A nanobody against a DUF3992 domain-containing protein from Sutcliffiella

The surface covered by this nanobody is a group of strands and adjoining loops on a DUF3992 domain-containing protein from Sutcliffiella. It is rich in aromatic side chains, with small residues between them and a few charges around them.

The target sequence is: MSVVTWCFEKEREKVTDSFSGHFSLGCGEENVVLWESNKSVAVCTLSVFLAESCGEGVTVQVVDRKGCVETFTVTTNNTRSRTFKNVKEIRVTCEPGLQSFFCYGRYCCDVHYFI

The starting nanobody is: QVQLVESGGGLVQAGGSLRLSCAASGNIDSQYFVGWYRQTPGSQRELVATIKIDRGGDAGNTNYVDSVKGRFTISGDNAKNTVYLQMSSLKPEDTAVYYCNLFVFDFDYFSKSSYWGQGTQVTVSS

This is the structural model for those sequences.
Amino acid sequence: MSVVTWCFEKEREKVTDSFSGHFSLGCGEENVVLWESNKSVAVCTLSVFLAESCGEGVTVQVVDRKGCVETFTVTTNNTRSRTFKNVKEIRVTCEPGLQSFFCYGRYCCDVHYFI
Amino acid sequence: QVQLVESGGGLVQAGGSLRLSCAASGNIDSQYFVGWYRQTPGSQRELVATIKIDRGGDAGNTNYVDSVKGRFTISGDNAKNTVYLQMSSLKPEDTAVYYCNLFVFDFDYFSKSSYWGQGTQVTVSS
């Protein structure tokens, strides 16, 4: 009997989203959420550009679904781009200083996940 | 469009206090930052203190230059659309024209707009 042939598990559908945004933060403002995923698994390629900063720059925090945090710094007039797995949340911190009185920049992200 | 009016400057003896006001007119329906700057003749304007005003008018994050920490306090009054600089323990080195500056961000064009007041003189005698 061929009942078994139609019981195959459906392949999970891969979805790709692309989005962008801007941020403005006061000096020393910490852990501001730029994006949060409500999907089970995500691979994110994130690019952050910083136009203006108070001190050393901005620190980007990428939180995975297990609660592990990876960080990197973006300095003024520079872009950094990185790829992360299992992303739950992307946050930014405006490092303190008096070179300016805000951090101002933009980001974009390509996100891959399964439905 | 935003217009700014500073007030509260004047002559004061060393050790005294003054309260500067920066009153804004017009509509601001986004977050913005207000900074106080000061300038002596022949020098560039120097940032003194900043305050972030969140959407809805609540005062948030503040910062100060080291030379005024513990002596100056920046604050906002949402009801009056006014930012204050309370200056205490004034020193002759604080003598300057004080300007308020307001920044509003336009994220559609990735740009910012800035508005300046006319300035108010603060003179601290020894």

Numbering runs sequentially along each chain and follows no antibody scheme. On the target, the strands contribute His22 to Gly26, Phe49, Ala51, Glu52, Phe102 and Tyr104 to Arg106, while the loops contribute Cys27, Glu29, Leu98, Ser100 and Phe101. All structures and outcomes here are computed, with each verdict resting on a score for the predicted interface rather than on an experiment. Every swap is in the nanobody, and each mutant is compared with the parent, meaning the best design up to that point.

1. The first mutant combines F33L in CDR1 with F107V in CDR3. Binder Phe33 lies against target Ser24, Leu25, Gly26, Phe101 and Phe102, and binder Phe107 against target His22 and Tyr104. The mutant is far inferior by the score, and no reliable complex is predicted. Replacing two rings with smaller aliphatic groups probably costs packing, though the swaps cannot be judged separately.

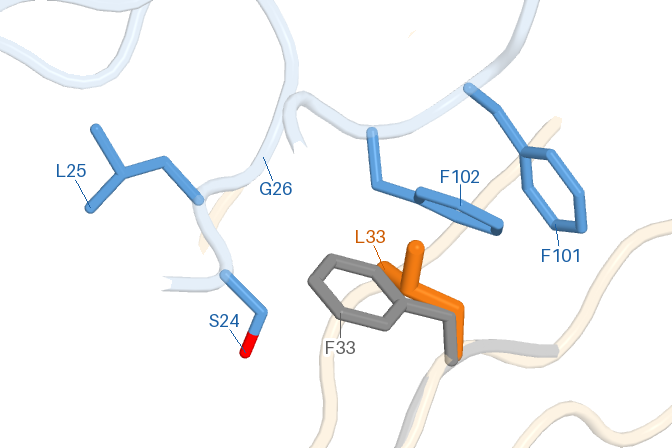
F33L overlaid on the parent's pose near target Ser24 to Gly26, Phe101 and Phe102, with the old side chain gray, the new one orange and target residues blue. Only one of the repeated predictions is pictured each time, with dashes for its possible hydrogen bonds; only those that persist from model to model count as bonds in the text.

2. F33L is now paired with F105L in CDR3, where the original phenylalanine rests on target Ser24, Phe102 and Tyr104. The result is a much poorer predicted binder whose placement is uncertain. Both replaced rings touch target Ser24 and Phe102, so the swaps may disturb one shared patch.

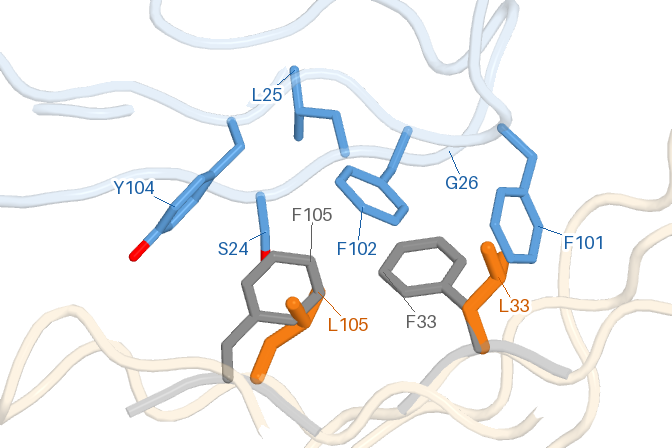
F33L and F105L overlaid on the parent's pose, with target Ser24, Phe101, Phe102 and Tyr104.

3. F105V alters the same contact with target Ser24, Phe102 and Tyr104, while S111E replaces a CDR3 serine whose backbone hydrogen-bonds to target Tyr104. By the score this mutant is inferior, and it has no dependable pose. The smaller side chain, the added negative charge or their combination could be responsible.

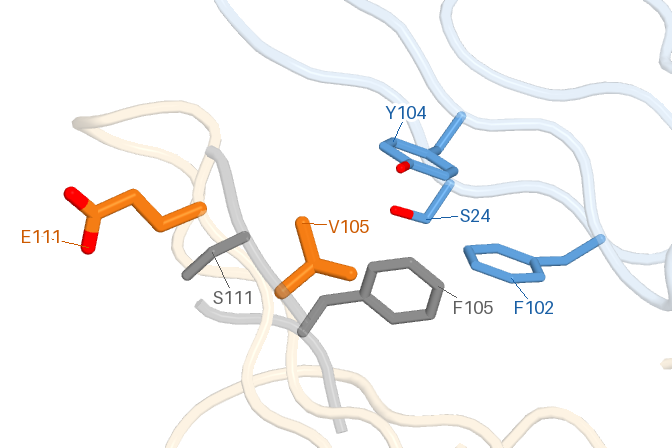
F105V and S111E beside target Ser24, Phe102 and Tyr104.

4. F105L is tested alone, removing the ring that meets target Ser24, Phe102 and Tyr104. It makes a poorer predicted binder, again without a trustworthy pose. Leucine keeps the hydrophobic character, so its shape may be a poor match for the space this parent provides.

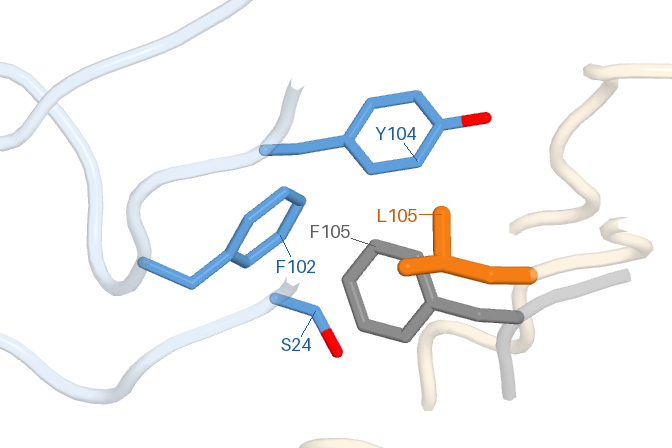
F105L beside target Ser24, Phe102 and Tyr104.

5. F33M puts a flexible methionine in place of the ring that spans target Ser24 to Gly26, Phe101 and Phe102. The score ranks it far below the parent, and its position on the target is unresolved. Hydrophobicity alone appears insufficient here, perhaps because a flat, rigid ring fits better against glycine and two phenylalanines.

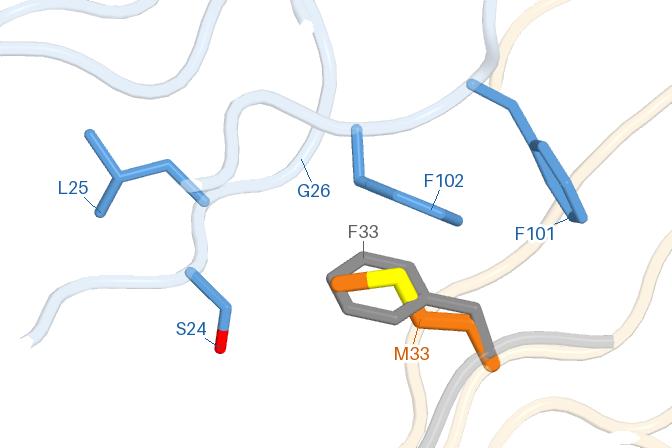
F33M overlaid on the parent's pose, with target Ser24 to Gly26, Phe101 and Phe102.

6. I28L changes a CDR1 isoleucine that has no consistent contact with the target. The mutant is level with the parent by the score and is not kept. Leucine also stays clear of the target, which probably explains the indifference.

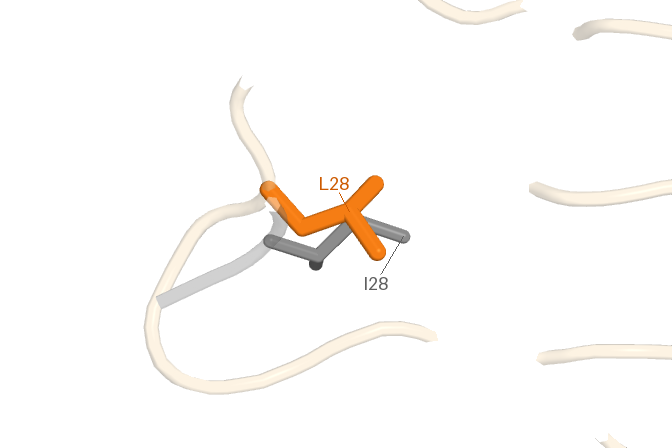
I28L, with no target residue near enough to be drawn.

7. D106L replaces a CDR3 aspartate that only grazes target Tyr104. Predicted binding is essentially unchanged, and the parent stands. Leucine makes no lasting contact, but other contacts shift. Binder Leu47 and Tyr109 reach target Leu98 and His22 respectively, and binder Asn63 moves its hydrogen bond from the backbone of target Cys27 to that of Gly97. Binder Phe107 leaves target His22, and binder Ser111 loses its bond to target Tyr104. The gains and losses seem to cancel.

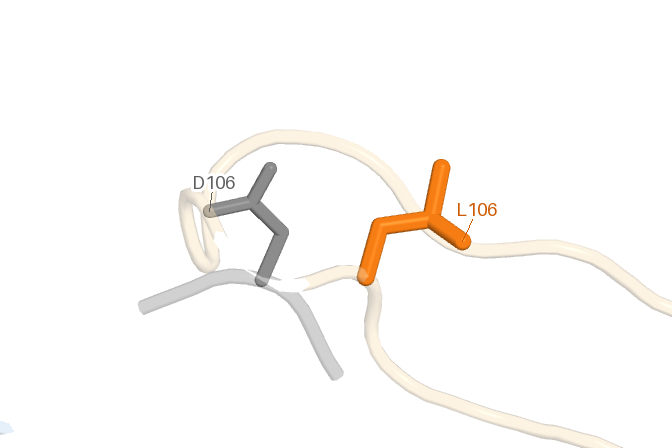
D106L, with no target residue within drawing range.

8. F33I sets a β-branched side chain where phenylalanine covers target Ser24 to Gly26, Phe101 and Phe102. This is a far poorer predicted binder, with no settled pose. Its agreement with F33M strengthens the inference that aliphatic groups cannot stand in for this ring.

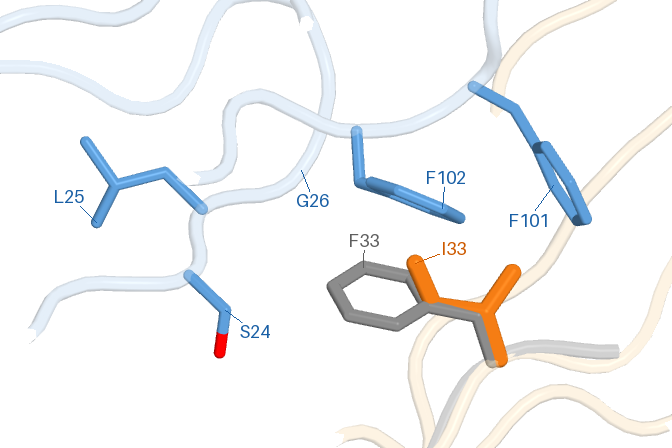
F33I overlaid on the parent's pose, with target Ser24 to Gly26, Phe101 and Phe102.

9. F33L returns with S111K, changing both the ring beside target Phe101 and Phe102 and the serine whose backbone bonds to target Tyr104. The pair is greatly inferior by the score and cannot be placed with confidence. Loss of the ring would be explanation enough, so little can be concluded about the lysine.

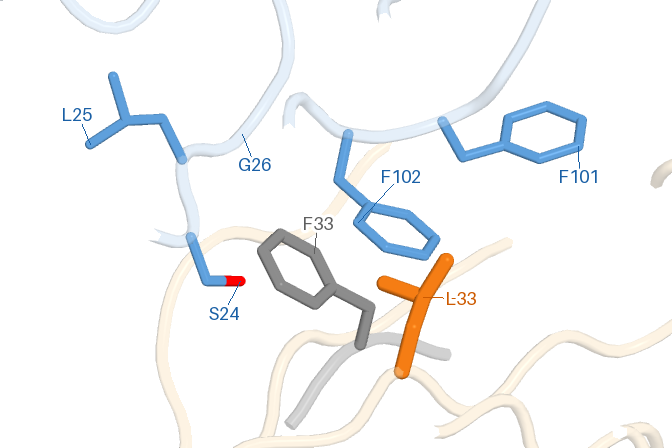
F33L beside target Ser24 to Gly26, Phe101 and Phe102.

10. K52I replaces the CDR2 lysine that forms a salt bridge with target Glu29. A poorer predicted binder results, and its pose is unreliable. Isoleucine cannot pair with a carboxylate, and its hydrophobic bulk may be unwelcome beside one.

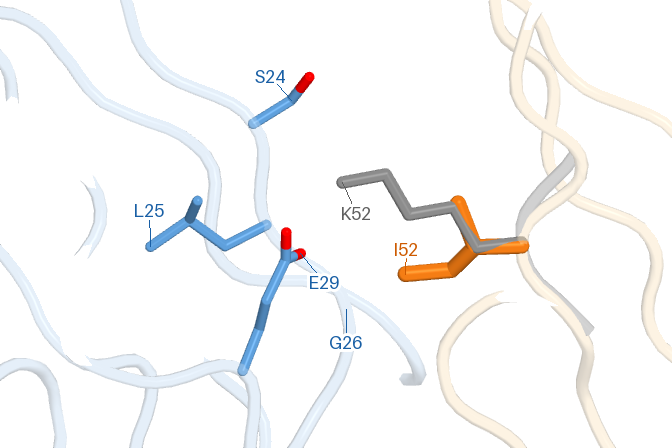
K52I overlaid on the parent's pose, with target Ser24 to Gly26 and Glu29.

11. F33I is combined with F103K in CDR3, so that two of the binder rings touching target Phe101 and Phe102 change together. The mutant is inferior by the score, with no convincing pose. The drop is milder than for F33I alone, so the lysine shows no sign of adding harm, though there are no contacts to explain why.

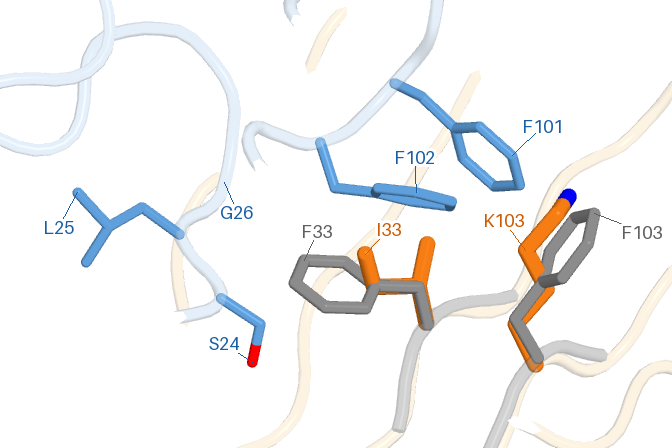
F33I and F103K overlaid on the parent's pose, with target Ser24 to Gly26, Phe101 and Phe102.

12. F33Y and F103Q alter the same two rings, both of which meet target Phe101 and Phe102, with Phe33 also covering target Ser24 to Gly26. This mutant is superior by the score and becomes the parent. Binder Tyr33 hydrogen-bonds to target Ser24 and packs against Leu25, Phe101 and Phe102, while binder Gln103 still touches both phenylalanines. Binder Leu47, Asn101 and Lys112 gain contacts with target Leu98, Phe101 and Tyr104 respectively. Binder Asn61 loses target Gly26, and binder Ser111 loses its backbone bond. A retained ring with an added hydrogen bond is a plausible benefit, but neither swap is isolated.

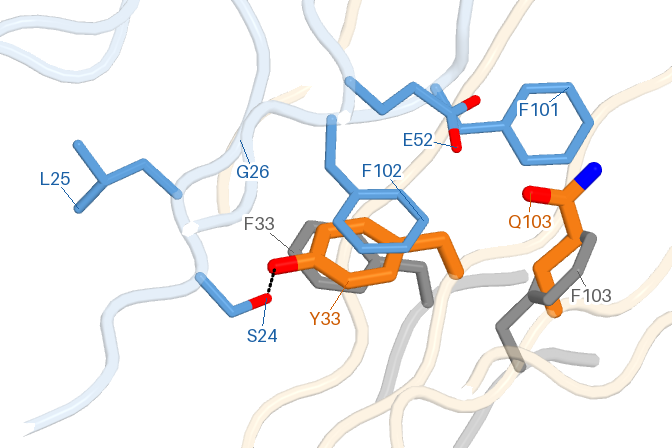
F33Y and F103Q among target Ser24 to Gly26, Glu52, Phe101 and Phe102.

13. Y33K exchanges the new tyrosine, which bonds to target Ser24 and packs against Leu25, Phe101 and Phe102, for lysine. The outcome is a much poorer predicted binder without a well-defined pose. Lysine can donate hydrogen bonds, but it lacks a ring and would probably bring charge into a largely nonpolar patch.

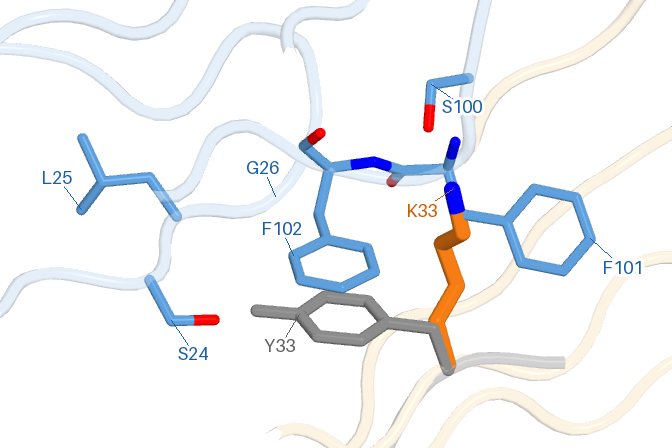
Y33K overlaid on the parent's pose, with target Ser24 to Gly26 and Ser100 to Phe102.

14. Y33D puts a short, acidic residue at the same contact with target Ser24, Leu25, Phe101 and Phe102. It is far inferior by the score, and no credible pose emerges. Since both charges fare badly, as do the aliphatic residues, the missing ring is the likeliest common cause.

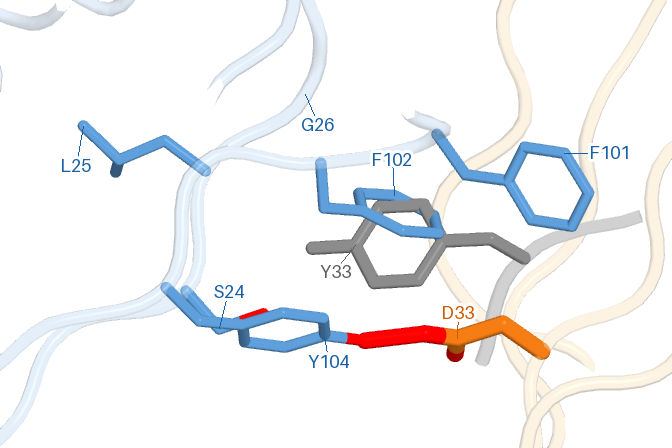
Y33D beside target Ser24 to Gly26, Phe101, Phe102 and Tyr104.

15. K52T replaces the salt-bridge partner of target Glu29, and F110E replaces a CDR3 ring touching target His22, Phe49, Ala51 and Tyr104 to Arg106. The score is about the same, so neither swap is carried forward. Binder Thr52 only brushes target Gly26, while binder Glu110 touches target His22 and forms a salt bridge with Arg106. Binder Asn61 gains hydrogen bonds to the backbone of target Cys27 and Gly28, and binder Gln31 loses its bonds to target Ser24. The new polar contacts may offset the losses, and evidently neither original residue is indispensable.

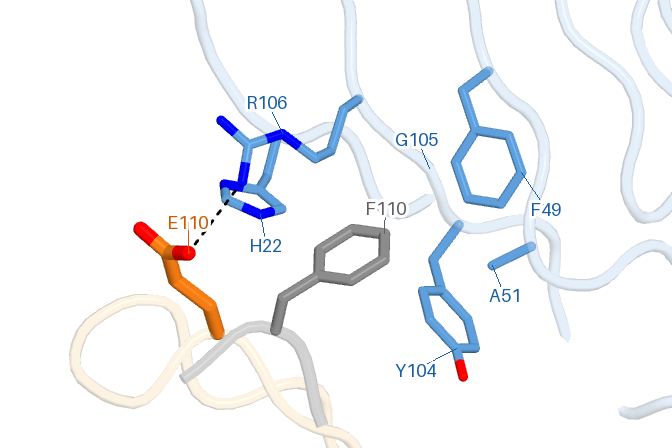
F110E with target His22, Phe49, Ala51 and Tyr104 to Arg106.

16. F105V is made alone, in a parent whose Phe105 rests on target Phe102 and Tyr104. It is a better predicted binder and takes over as parent. Valine keeps both contacts, binder Asn61 regains target Gly26, and binder Lys112 now packs against target Glu52. A compact side chain may let its neighbors settle closer. The contrast with mutant 3 could reflect either the absence of S111E or the presence of Tyr33 and Gln103.

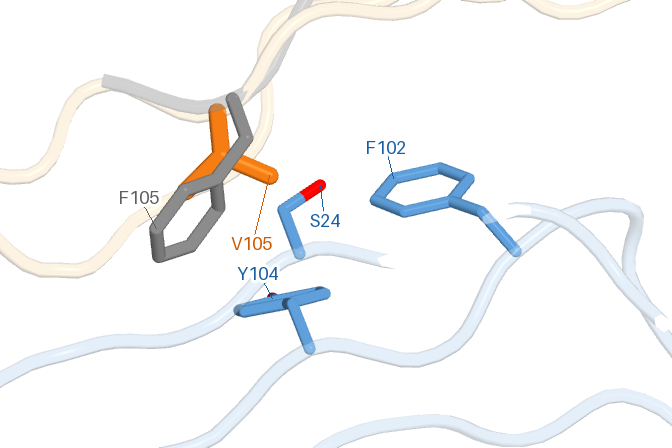
F105V beside target Ser24, Phe102 and Tyr104.

17. F107W enlarges a CDR3 ring that now lies along target His22, Phe23 and Ser24. The mutant proves superior by the score and is adopted. Tryptophan retains all three contacts and adds target Tyr104, suggesting that its broader ring bridges the two strands more fully.

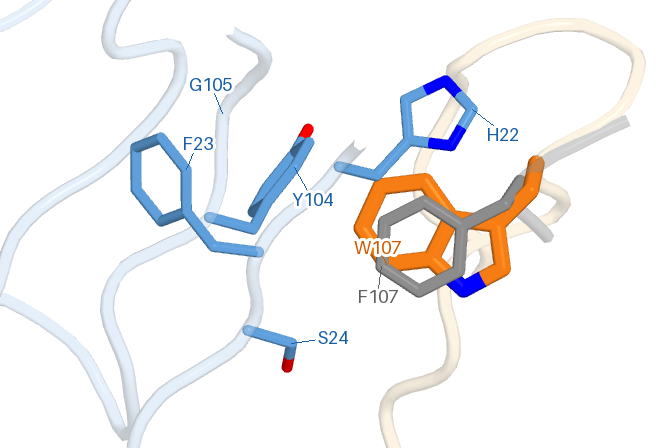
F107W with target His22 to Ser24, Tyr104 and Gly105.

18. Q31I replaces a CDR1 glutamine that hydrogen-bonds to both the backbone and side chain of target Ser24, and S111E changes a serine that now has no regular target contact. Together they give a far poorer predicted binder with an uncertain pose. Isoleucine cannot make those side-chain bonds, but mutant 15 loses them without a net penalty. Glu111 also appears in the inferior mutant 3, so blame cannot be assigned to either swap.

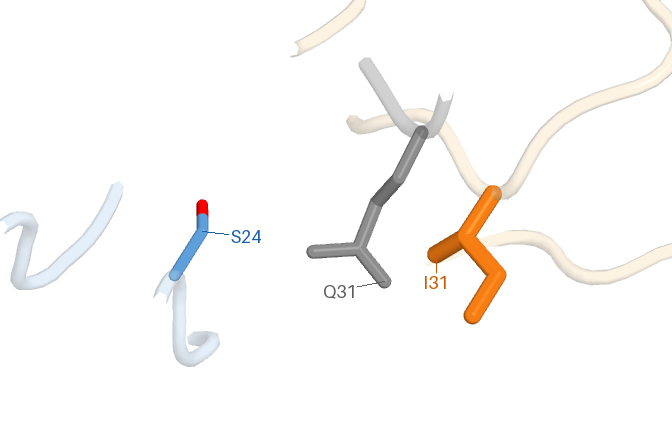
Q31I beside target Ser24.

The best design is mutant 17, which carries F33Y, F103Q, F105V and F107W. It is far superior to the starting nanobody by the score, and its interface is predicted with confidence.

Its sequence is: QVQLVESGGGLVQAGGSLRLSCAASGNIDSQYYVGWYRQTPGSQRELVATIKIDRGGDAGNTNYVDSVKGRFTISGDNAKNTVYLQMSSLKPEDTAVYYCNLQVVDWDYFSKSSYWGQGTQVTVSS

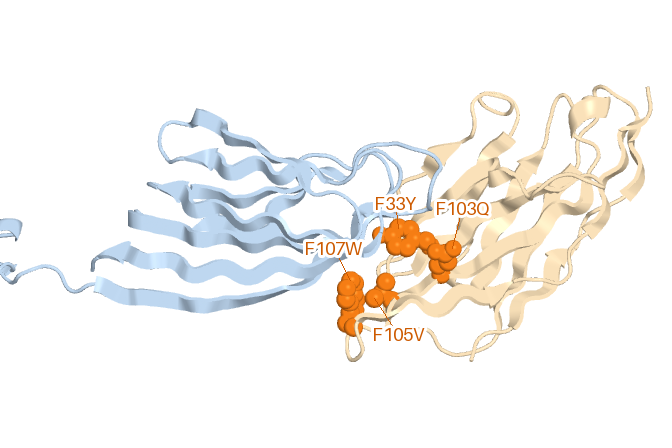
The whole final complex, with the target pale blue, the binder pale orange and the side chains that differ from the start as orange spheres.

The predictions favor, above all, an aromatic ring at binder position 33. In the best design this is a tyrosine that hydrogen-bonds to target Ser24 and the backbone of Leu25 while packing against Phe101 and Phe102. Binder Tyr37, Leu47, Thr50, Asn101 and Gln103 also gather around target Phe101, and position 103 need not be aromatic. In this setting, the preferred residues are a compact valine at binder position 105, against target Phe102 and Tyr104, and a broad tryptophan at 107, reaching from target His22 to Tyr104. Binder Phe110 covers the region around target Phe49 and Arg106, although glutamate is tolerated there alongside K52T.

Polar contacts complete the modelled interface. Binder Gln31 bonds to target Ser24, binder Asn61 and Asn63 bond to the backbone of target Cys27, and binder Lys52 and Lys112 pair with target Glu29 and Glu52 respectively. The predictions argue against aliphatic or charged residues at binder position 33 and, in the starting background, against isoleucine at 52 and leucine at 105. Isoleucine at 31 and a charge at 111 are suspect but never tested alone, while leucine at 28 or 106 offers no predicted gain.